# Mutating an antibody Fv against a Pseudomonas DUF1652 protein

The target, a DUF1652 domain-containing protein from Pseudomonas (possibly one domain of it): MKNGLESAGRALSYGLQPYRVDCRRDSPATLVAQIFHPQEPLLLIRINLTNEEANNPFKLNATVTRLRSQLDALAAYVSSVVLADGEERCLRA

The starting antibody Fv: VH: EVQLLESGPELVRLGASVKVSCKASGYDLTILGVYWVKQSHGKSLEWIGYINTLFDNISYNQKFKGKATLTVDKSSSTAFMHLNSLTSEDSAVYYCARDPEFTPLAGDSDYWGQGTSVTVSS VL: DIVMTQAAPSVPVTPGESVSISCRSSKSLVFSGGNNYLYWFLQRPGQSPQLLIYRASNRLSGVPDRFSGSGSGTAFTLRISKVEAEDVGVYYCMQDVEDPYTFGGGTKLDVK

Computed backbone of the complex, before any changes:
């Protein structure tokens, strides 16, 4: 595998849809992935990956699974805040 | 109503340690992270690091690795910054702040603690 | 580390005048979707910093229309039209494209 960055970036982007992922090399030993909200230019989290985490399919898949769960929790919180705000305005009008 | 309330001023001896607290109310500290900023007298702002327990993510400015340790107590909704081996260069005001990326979600303002003054004396 | 440079450490201004505050970065702040991850803060005397502009040009709700942000890539400008006495303080730019987040040195707006 000549470029683990491209492979890891594709796996993260695919596994984390609909979230948007930009992955870049941070150092010879590490990658950085930035994960964004599906529609808004909102940075949700920045994570660091070692070359081992990025190049080991088992570790990378475990990372994707964990991140999806975490991102879904964040998205649910965001939805609850937006809904509560809209409902409050409506009830007071 | 989002609020970040920091602990009060600290006067500490050279070589000692101090722990600054930042209590979050009005939002879920287990979902949205905080970052910490140092401001020395007459100087700019320096980012110390970031902690978000939802993602098990702690990131430090390399300048503060070994100096600062960031933690969160989920049960009390309080973030902490521990500074060790204090020197006169550590005398500053320390702020906690919520990630500005989430400010549009939390209404019409960003959220910063009021600042904690740490004074290191010999 | 991305170096953020505010060349003017202070700018004197008379109330009612307009002013521009410049910020440059050592590296492009453009990331996902072409957005510029540049923020402007105001720190009034004795207060915590407060966010004015996020992602280069988006005014935070409640910030007066006289504040506007522009620029892209490595060069950014905060414009304040019709400066008021309450605008006194130090203006900082900041990036969060990569760790560590870094601030400019600040530009003091000295309202006469």
């Amino acid at each position: 595998m000549k470029n683990g960055l491209e492979s890891a970036g594709r796996a993260l982007s695919y596994g984390l849809q609909p979230y948007r992922v930009d992955c870049r090399r941070d150092s010879p030993a590490t990658l950085v992935a930035q994960i964004f909200h599906p529609q808004e230019p909102l940075l949700l989290i920045r994570i660091n990956l070692t070359n081992e985490e990025a190049n080991n399919p088992f570790k990378l898949n475990a990372t994707v699974t964990r991140l999806r769960s975490q991102l879904d929790a964040l998205a649910a919180y965001v939805s609850s805040v937006v809904l509560a705000d809209g409902e409050e305005r409506c009830l007071r009008a | 109503e989002v609020q970040l309330l920091e602990s009060g001023p600290e006067l500490v001896r050279l070589g000692a340690s101090v722990k600054v607290s930042c209590k979050a109310s009005g939002y879920d500290l287990t979902i949205l992270g905080v970052y910490w900023v140092k401001q020395s007298h007459g100087k700019s702002l320096e980012w110390i690091g970031y902690i978000n327990t939802l993602f098990d993510n702690i990131s430090y400015n390399q300048k503060f690795k070994g100096k600062a340790t960031l933690t969160v107590d989920k049960s009390s909704s309080t973030a902490f910054m521990h500074l060790n081996s204090l020197t006169s260069e550590d005398s500053a005001v320390y702020y906690c702040a919520r990630d500005p990326e989430f400010t549009p979600l939390a209404g019409d303002s960003d959220y910063w603690g009021q600042g904690t003054s740490v004074t290191v004396s010999s | 580390d991305i170096v953020m440079t505010q060349a003017a450490p202070s700018v004197p201004v008379t109330p009612g005048e307009s002013v521009s505050i410049s910020c440059r970065s050592s590296k492009s702040l453009v990331f996902s979707g072409g957005n510029n991850y540049l923020y402007w803060f105001l720190q009034r005397p004795g207060q915590s910093p407060q966010l004015l502009i996020y992602r280069a040009s988006n005014r935070l709700s409640g910030v007066p229309d006289r504040f506007s942000g522009s620029g892209s890539g490595t060069a950014f400008t905060l414009r304040i039209s019709k400066v008021e006495a309450e605008d006194v303080g130090v203006y900082y730019c900041m990036q969060d494209v990569e760790d560590p987040y870094t601030f400019g040195g600040g530009t003091k707006l000295d309202v006469k």

The site combines a helix bearing Gln70, Leu74 and Tyr77, a loop around Pro41, and strands that mix the nonpolar Phe36 and Ile45 with the charged Asp22, Arg24 and Arg46. In the starting design, the heavy chain covers the helix, while both chains reach the loop and strands.

Binder residues carry the prefix H: (heavy) or L: (light), and target residues have none. Numbering is sequential along each chain and follows no antibody scheme. Nothing here is measured: all structures and changes in binding are computed predictions.

## 1. H:Phe55 and H:Asp56

This variant changes H: phenylalanine 55 to glutamate and H: aspartate 56 to serine, both in CDR-H2. In the starting design, the current lead, the ring rests against Ile45, Gln70, Leu71 and Leu74, while the aspartate only grazes Gln70.

Predicted binding is far weaker, and both mutations are discarded. The variant cannot be placed reliably on the target. Putting a charge into a mostly hydrophobic patch is the likely cause, although the serine may contribute.

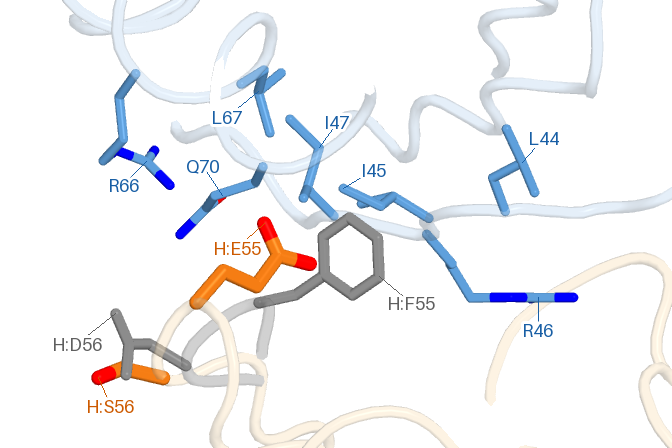
H: phenylalanine 55 to glutamate and H: aspartate 56 to serine near Ile45, Leu67 and Gln70, with old side chains gray, new ones orange and target residues blue. Each close-up shows one of several predicted models, with close polar atoms joined by dashes; the discussion ignores those that don't recur across predictions.

## 2. L:Tyr101

In CDR-L3, L: tyrosine 101 to phenylalanine removes the hydroxyl from a ring that brushes Arg46.

Predicted binding is essentially unchanged, so the lead stays. The Arg46 contact remains marginal, suggesting that the hydroxyl adds little in this background. Elsewhere, H:Phe102 gains contact with Val78, and H:Glu101 loses its hydrogen bond to the Leu43 backbone.

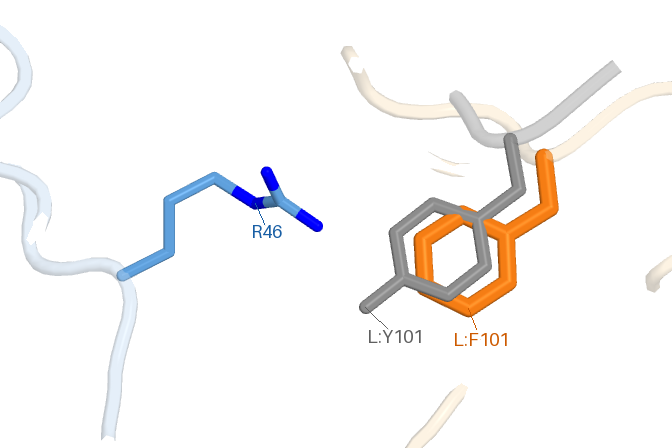
L: tyrosine 101 to phenylalanine beside Arg46.

## 3. H:Tyr50

The mutation H: tyrosine 50 to tryptophan enlarges a CDR-H2 residue that has no consistent contact with the target.

It makes little difference to predicted binding and is not kept. The larger ring reaches Ile45, but this extra packing apparently brings no net benefit.

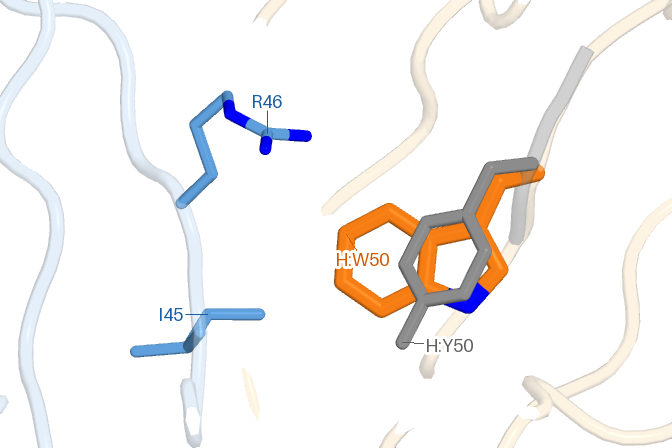
H: tyrosine 50 to tryptophan, with Ile45 and Arg46.

## 4. H:Asn57

Changing H: asparagine 57 to aspartate puts a negative charge on a CDR-H2 side chain that lies against Ile45 and hydrogen-bonds to the Arg46 backbone.

Predicted binding stays about level, and asparagine is retained. The aspartate only skims both residues, and L:Glu98 loses its salt bridge to Arg24. The contacts do not explain why these losses cost so little.

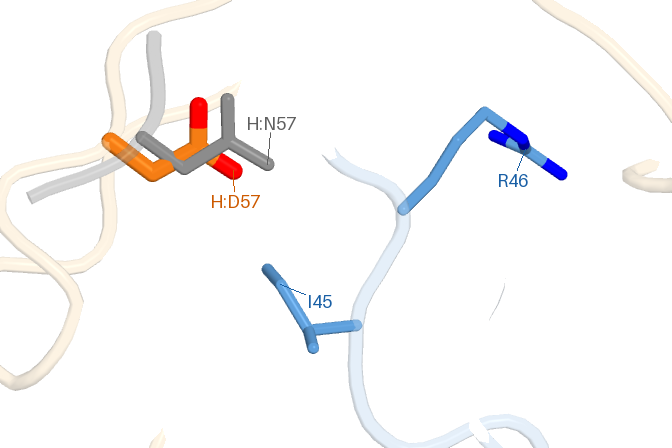
H: asparagine 57 to aspartate next to Ile45 and Arg46.

## 5. L:Ser32

This variant carries L: serine 32 to aspartate in CDR-L1. The serine hydrogen-bonds to Arg20, touches Phe36 and bonds through its backbone to Asp22.

Predicted binding is weaker, and the mutation is dropped. No dependable arrangement of the complex emerges. Although aspartate could pair with Arg20, it would also sit close to Asp22, and repulsion may dominate.

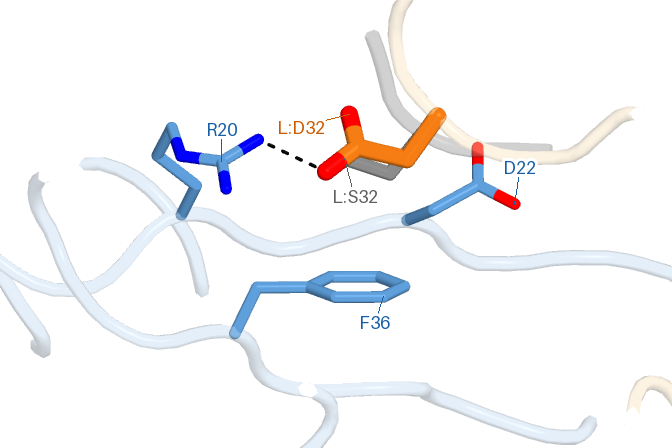
L: serine 32 to aspartate among Arg20, Asp22 and Phe36.

## 6. L:Val97

In CDR-L3, L: valine 97 to isoleucine slightly lengthens a residue that makes backbone hydrogen bonds to Arg24, Gln34 and Arg46.

The variant matches the current lead in predicted binding and does not replace it. Those bonds persist, as is reasonable for main-chain contacts when the side chain stays similar. L:Ser32 loses its bond to Arg20 without evident cost.

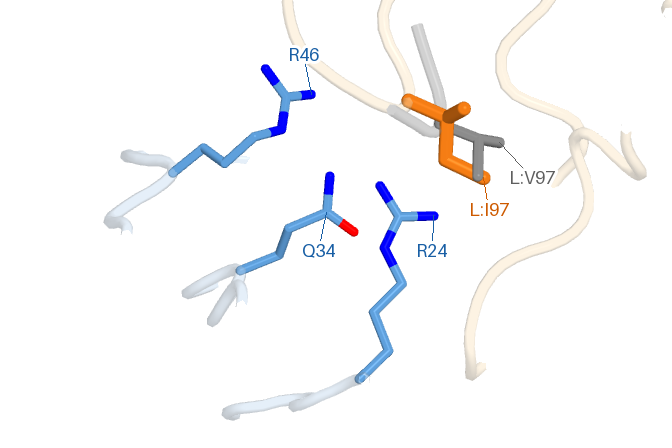
L: valine 97 to isoleucine, with Arg24, Gln34 and Arg46.

## 7. L:Val97

At the same position, L: valine 97 to tyrosine introduces an aromatic ring beside the backbone bonds to Arg24, Gln34 and Arg46.

The result is weaker predicted binding, so valine stays. The modelled complex is too uncertain to yield contacts. Since isoleucine is tolerated, tyrosine's bulk or lack of beta branching may shift the backbone away from its partners.

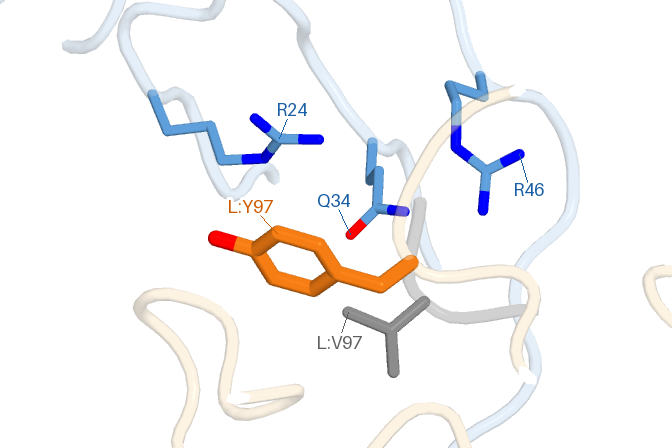
L: valine 97 to tyrosine near Arg24, Gln34 and Arg46.

## 8. L:Phe31

The mutation L: phenylalanine 31 to glycine removes a CDR-L1 side chain that lies across Asp22, Gln34 and Phe36.

Predicted binding becomes much weaker, and the lead is unchanged. The antibody has no well-defined position on the target. Glycine probably both uncovers the strand surface and makes the CDR more flexible.

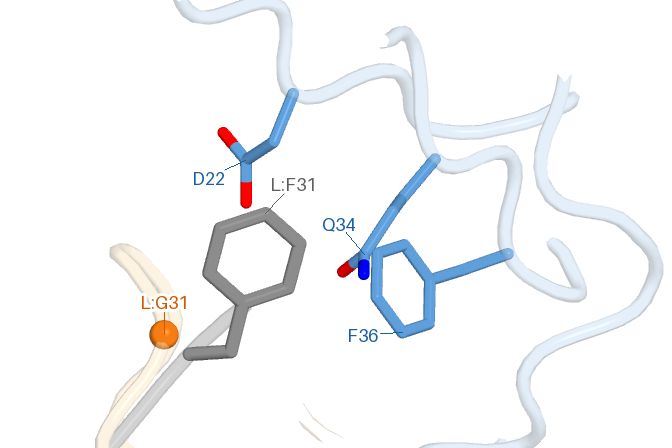
L: phenylalanine 31 to glycine, overlaid on the lead's pose, with Asp22, Gln34 and Phe36.

## 9. H:Leu54 and L:Arg55

Here H: leucine 54 to phenylalanine in CDR-H2 accompanies L: arginine 55 to lysine in CDR-L2. The leucine contacts Gln70 and Leu74 and makes a backbone hydrogen bond to Gln70. The arginine leans on Pro41 and hydrogen-bonds to its backbone.

Together they give far weaker predicted binding, and neither is kept. The new contacts cannot be read with confidence. The ring may crowd the helix, or the shorter lysine may miss Pro41, but the effects cannot be separated.

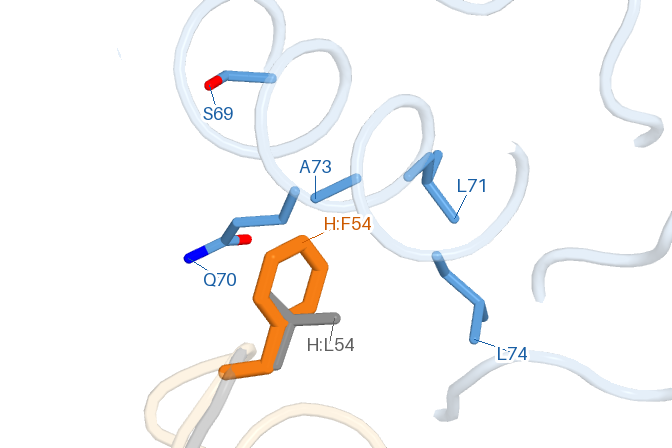
H: leucine 54 to phenylalanine, overlaid on the lead's pose, near Gln70, Ala73 and Leu74.

## 10. L:Asp96

Changing L: aspartate 96 to asparagine neutralizes a CDR-L3 residue whose backbone hydrogen-bonds to Arg46.

Predicted binding is stronger, and this variant becomes the current lead. The Arg46 bond remains, while L:Val97 loses its backbone bond to Gln34, so the contacts do not account for the gain. A neutral amide may simply be easier to bury than a carboxylate.

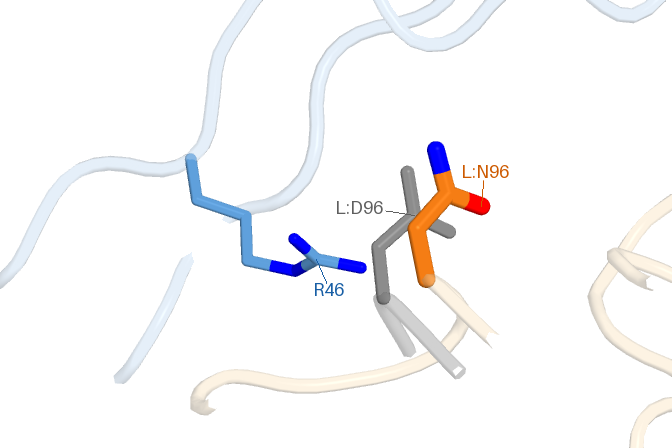
L: aspartate 96 to asparagine beside Arg46.

## 11. L:Asn35

In CDR-L1, L: asparagine 35 to tyrosine replaces a small amide that rests on Pro41.

There is no appreciable change in predicted binding, and the mutation is set aside. Tyrosine also rests on Pro41. Aromatic rings often pack well against proline, but this one finds no additional partner.

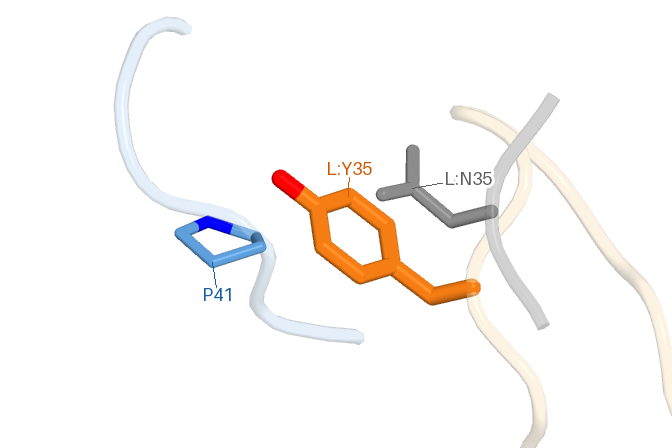
L: asparagine 35 to tyrosine next to Pro41.

## 12. H:Phe55

The mutation H: phenylalanine 55 to leucine puts a smaller hydrophobic group where the ring meets Ile45, Gln70, Leu71 and Leu74.

Binding is predicted to be weaker, so phenylalanine remains. The variant's placement is uncertain. Hydrophobicity alone seems insufficient here, perhaps because spanning strand and helix takes the ring's reach and flat face.

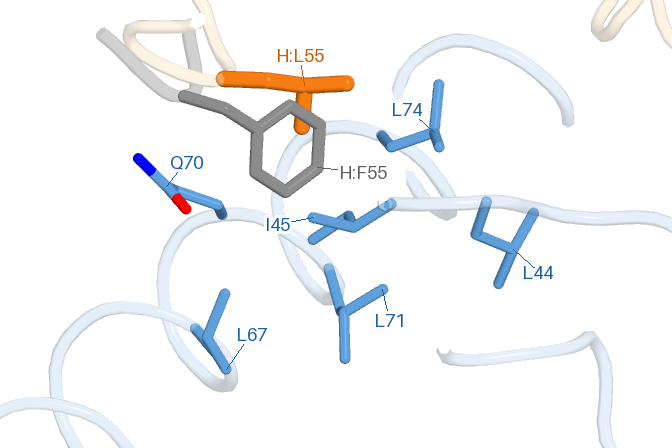
H: phenylalanine 55 to leucine among Ile45, Gln70, Leu71 and Leu74.

## 13. H:Asn57 and H:Ala106

This variant combines H: asparagine 57 to glutamine in CDR-H2 with H: alanine 106 to phenylalanine in CDR-H3. The asparagine contacts Ile45 and bonds to the Arg46 backbone, while the alanine scarcely reaches Val81.

The pair yields stronger predicted binding, and both mutations join L:Asn96 in the current lead. Glutamine keeps the Arg46 bond without the Ile45 packing, and phenylalanine settles against Val78 and Val81. Covering these hydrophobic helix residues is a plausible benefit, but neither mutation is tested alone.

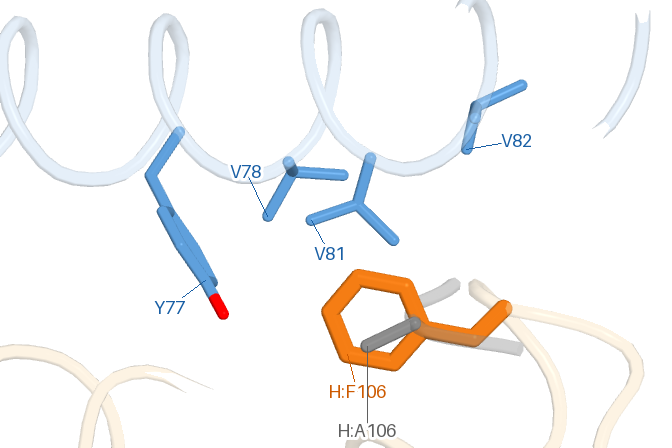
H: alanine 106 to phenylalanine, with Tyr77, Val78, Val81 and Val82.

## 14. L:Val30

In CDR-L1, L: valine 30 to glutamine places a longer, polar side chain at a position lacking any stable target contact.

Predicted binding is stronger, and the mutation is carried forward. L:Gln30 and L:Ser28 now make backbone hydrogen bonds to Arg24, H:Asp99 gains a salt bridge to Arg46, and H:Leu54 reaches Ala73. Contacts are lost between H:Leu105 and Leu42, H:Phe106 and Val78, and L:Ser32 and Arg20. Because glutamine bonds through its backbone, the gain may reflect a resettling of the loop and the wider interface.

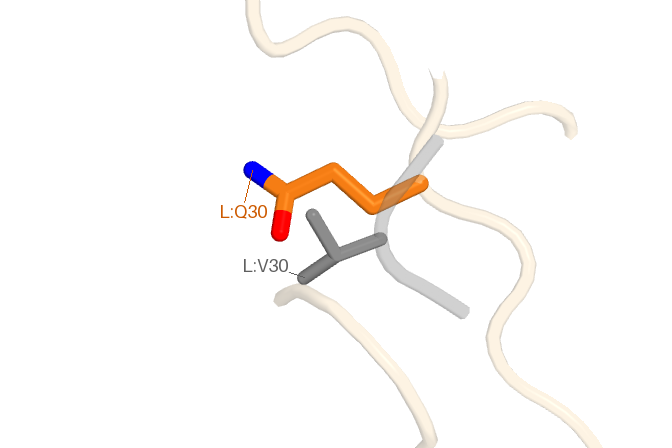
L: valine 30 to glutamine, with no target residue near enough to be drawn.

## 15. H:Ile31 and L:Asn35

Here H: isoleucine 31 to phenylalanine in CDR-H1 is paired with L: asparagine 35 to tyrosine. The isoleucine lies against Leu74 and Tyr77, and the asparagine against Pro41.

Predicted binding is about the same, and neither mutation is adopted. Phenylalanine keeps Tyr77 but trades Leu74 for Ala73, while tyrosine stays on Pro41. Packing appears to be redistributed without a net gain.

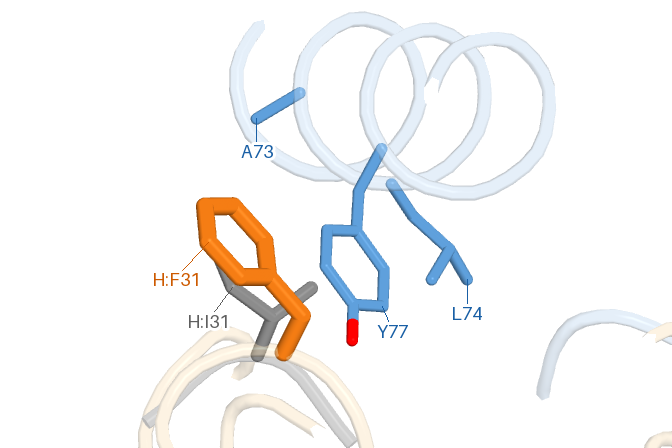
H: isoleucine 31 to phenylalanine near Ala73, Leu74 and Tyr77.

## The resulting design

The best design is variant 14: VH: EVQLLESGPELVRLGASVKVSCKASGYDLTILGVYWVKQSHGKSLEWIGYINTLFDQISYNQKFKGKATLTVDKSSSTAFMHLNSLTSEDSAVYYCARDPEFTPLFGDSDYWGQGTSVTVSS VL: DIVMTQAAPSVPVTPGESVSISCRSSKSLQFSGGNNYLYWFLQRPGQSPQLLIYRASNRLSGVPDRFSGSGSGTAFTLRISKVEAEDVGVYYCMQNVEDPYTFGGGTKLDVK

It carries H: asparagine 57 to glutamine, H: alanine 106 to phenylalanine, L: valine 30 to glutamine and L: aspartate 96 to asparagine. Its predicted binding is far stronger than that of the starting design, and its interface is modelled with confidence.

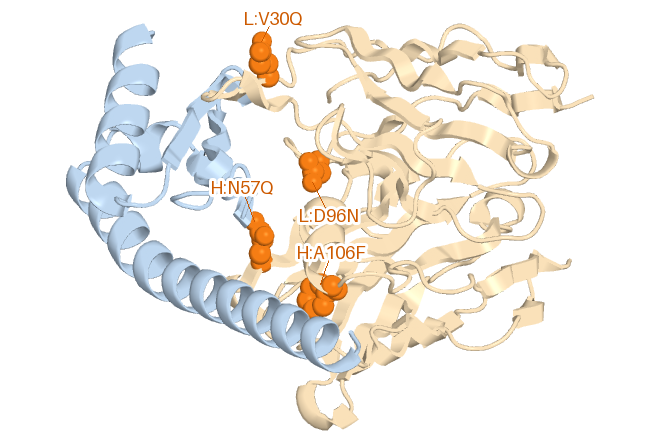
The whole final complex, with the target pale blue, the binder pale orange and the side chains that differ from the start as orange spheres.

## What this target wants from a binder

The predictions favor an aromatic anchor on each chain: H:Phe55 between Ile45 and the helix, and L:Phe31 across the strands at Gln34 and Phe36. Hydrophobic side chains at H:31, H:32, H:54 and H:105 cover more of the helix. Phenylalanine at H:106 extends this cover to Val81 and is favored together with glutamine at H:57.

Around Arg24 and Arg46, the modelled interface relies largely on backbone hydrogen bonds, with H:Asp99 and L:Asp99 also forming salt bridges to Arg46. The predictions favor neutral amides at L:30 and L:96, serine over aspartate at L:32, and valine or isoleucine at L:97. Larger rings at H:50, H:31 and L:35 offer no evident advantage in the variants tried.

The predictions argue against shrinking either anchor, placing a carboxylate beside Asp22, or putting a bulky ring at L:97. Glutamate at H:55, phenylalanine at H:54 and lysine at L:55 also warrant caution, although each appears only alongside another mutation.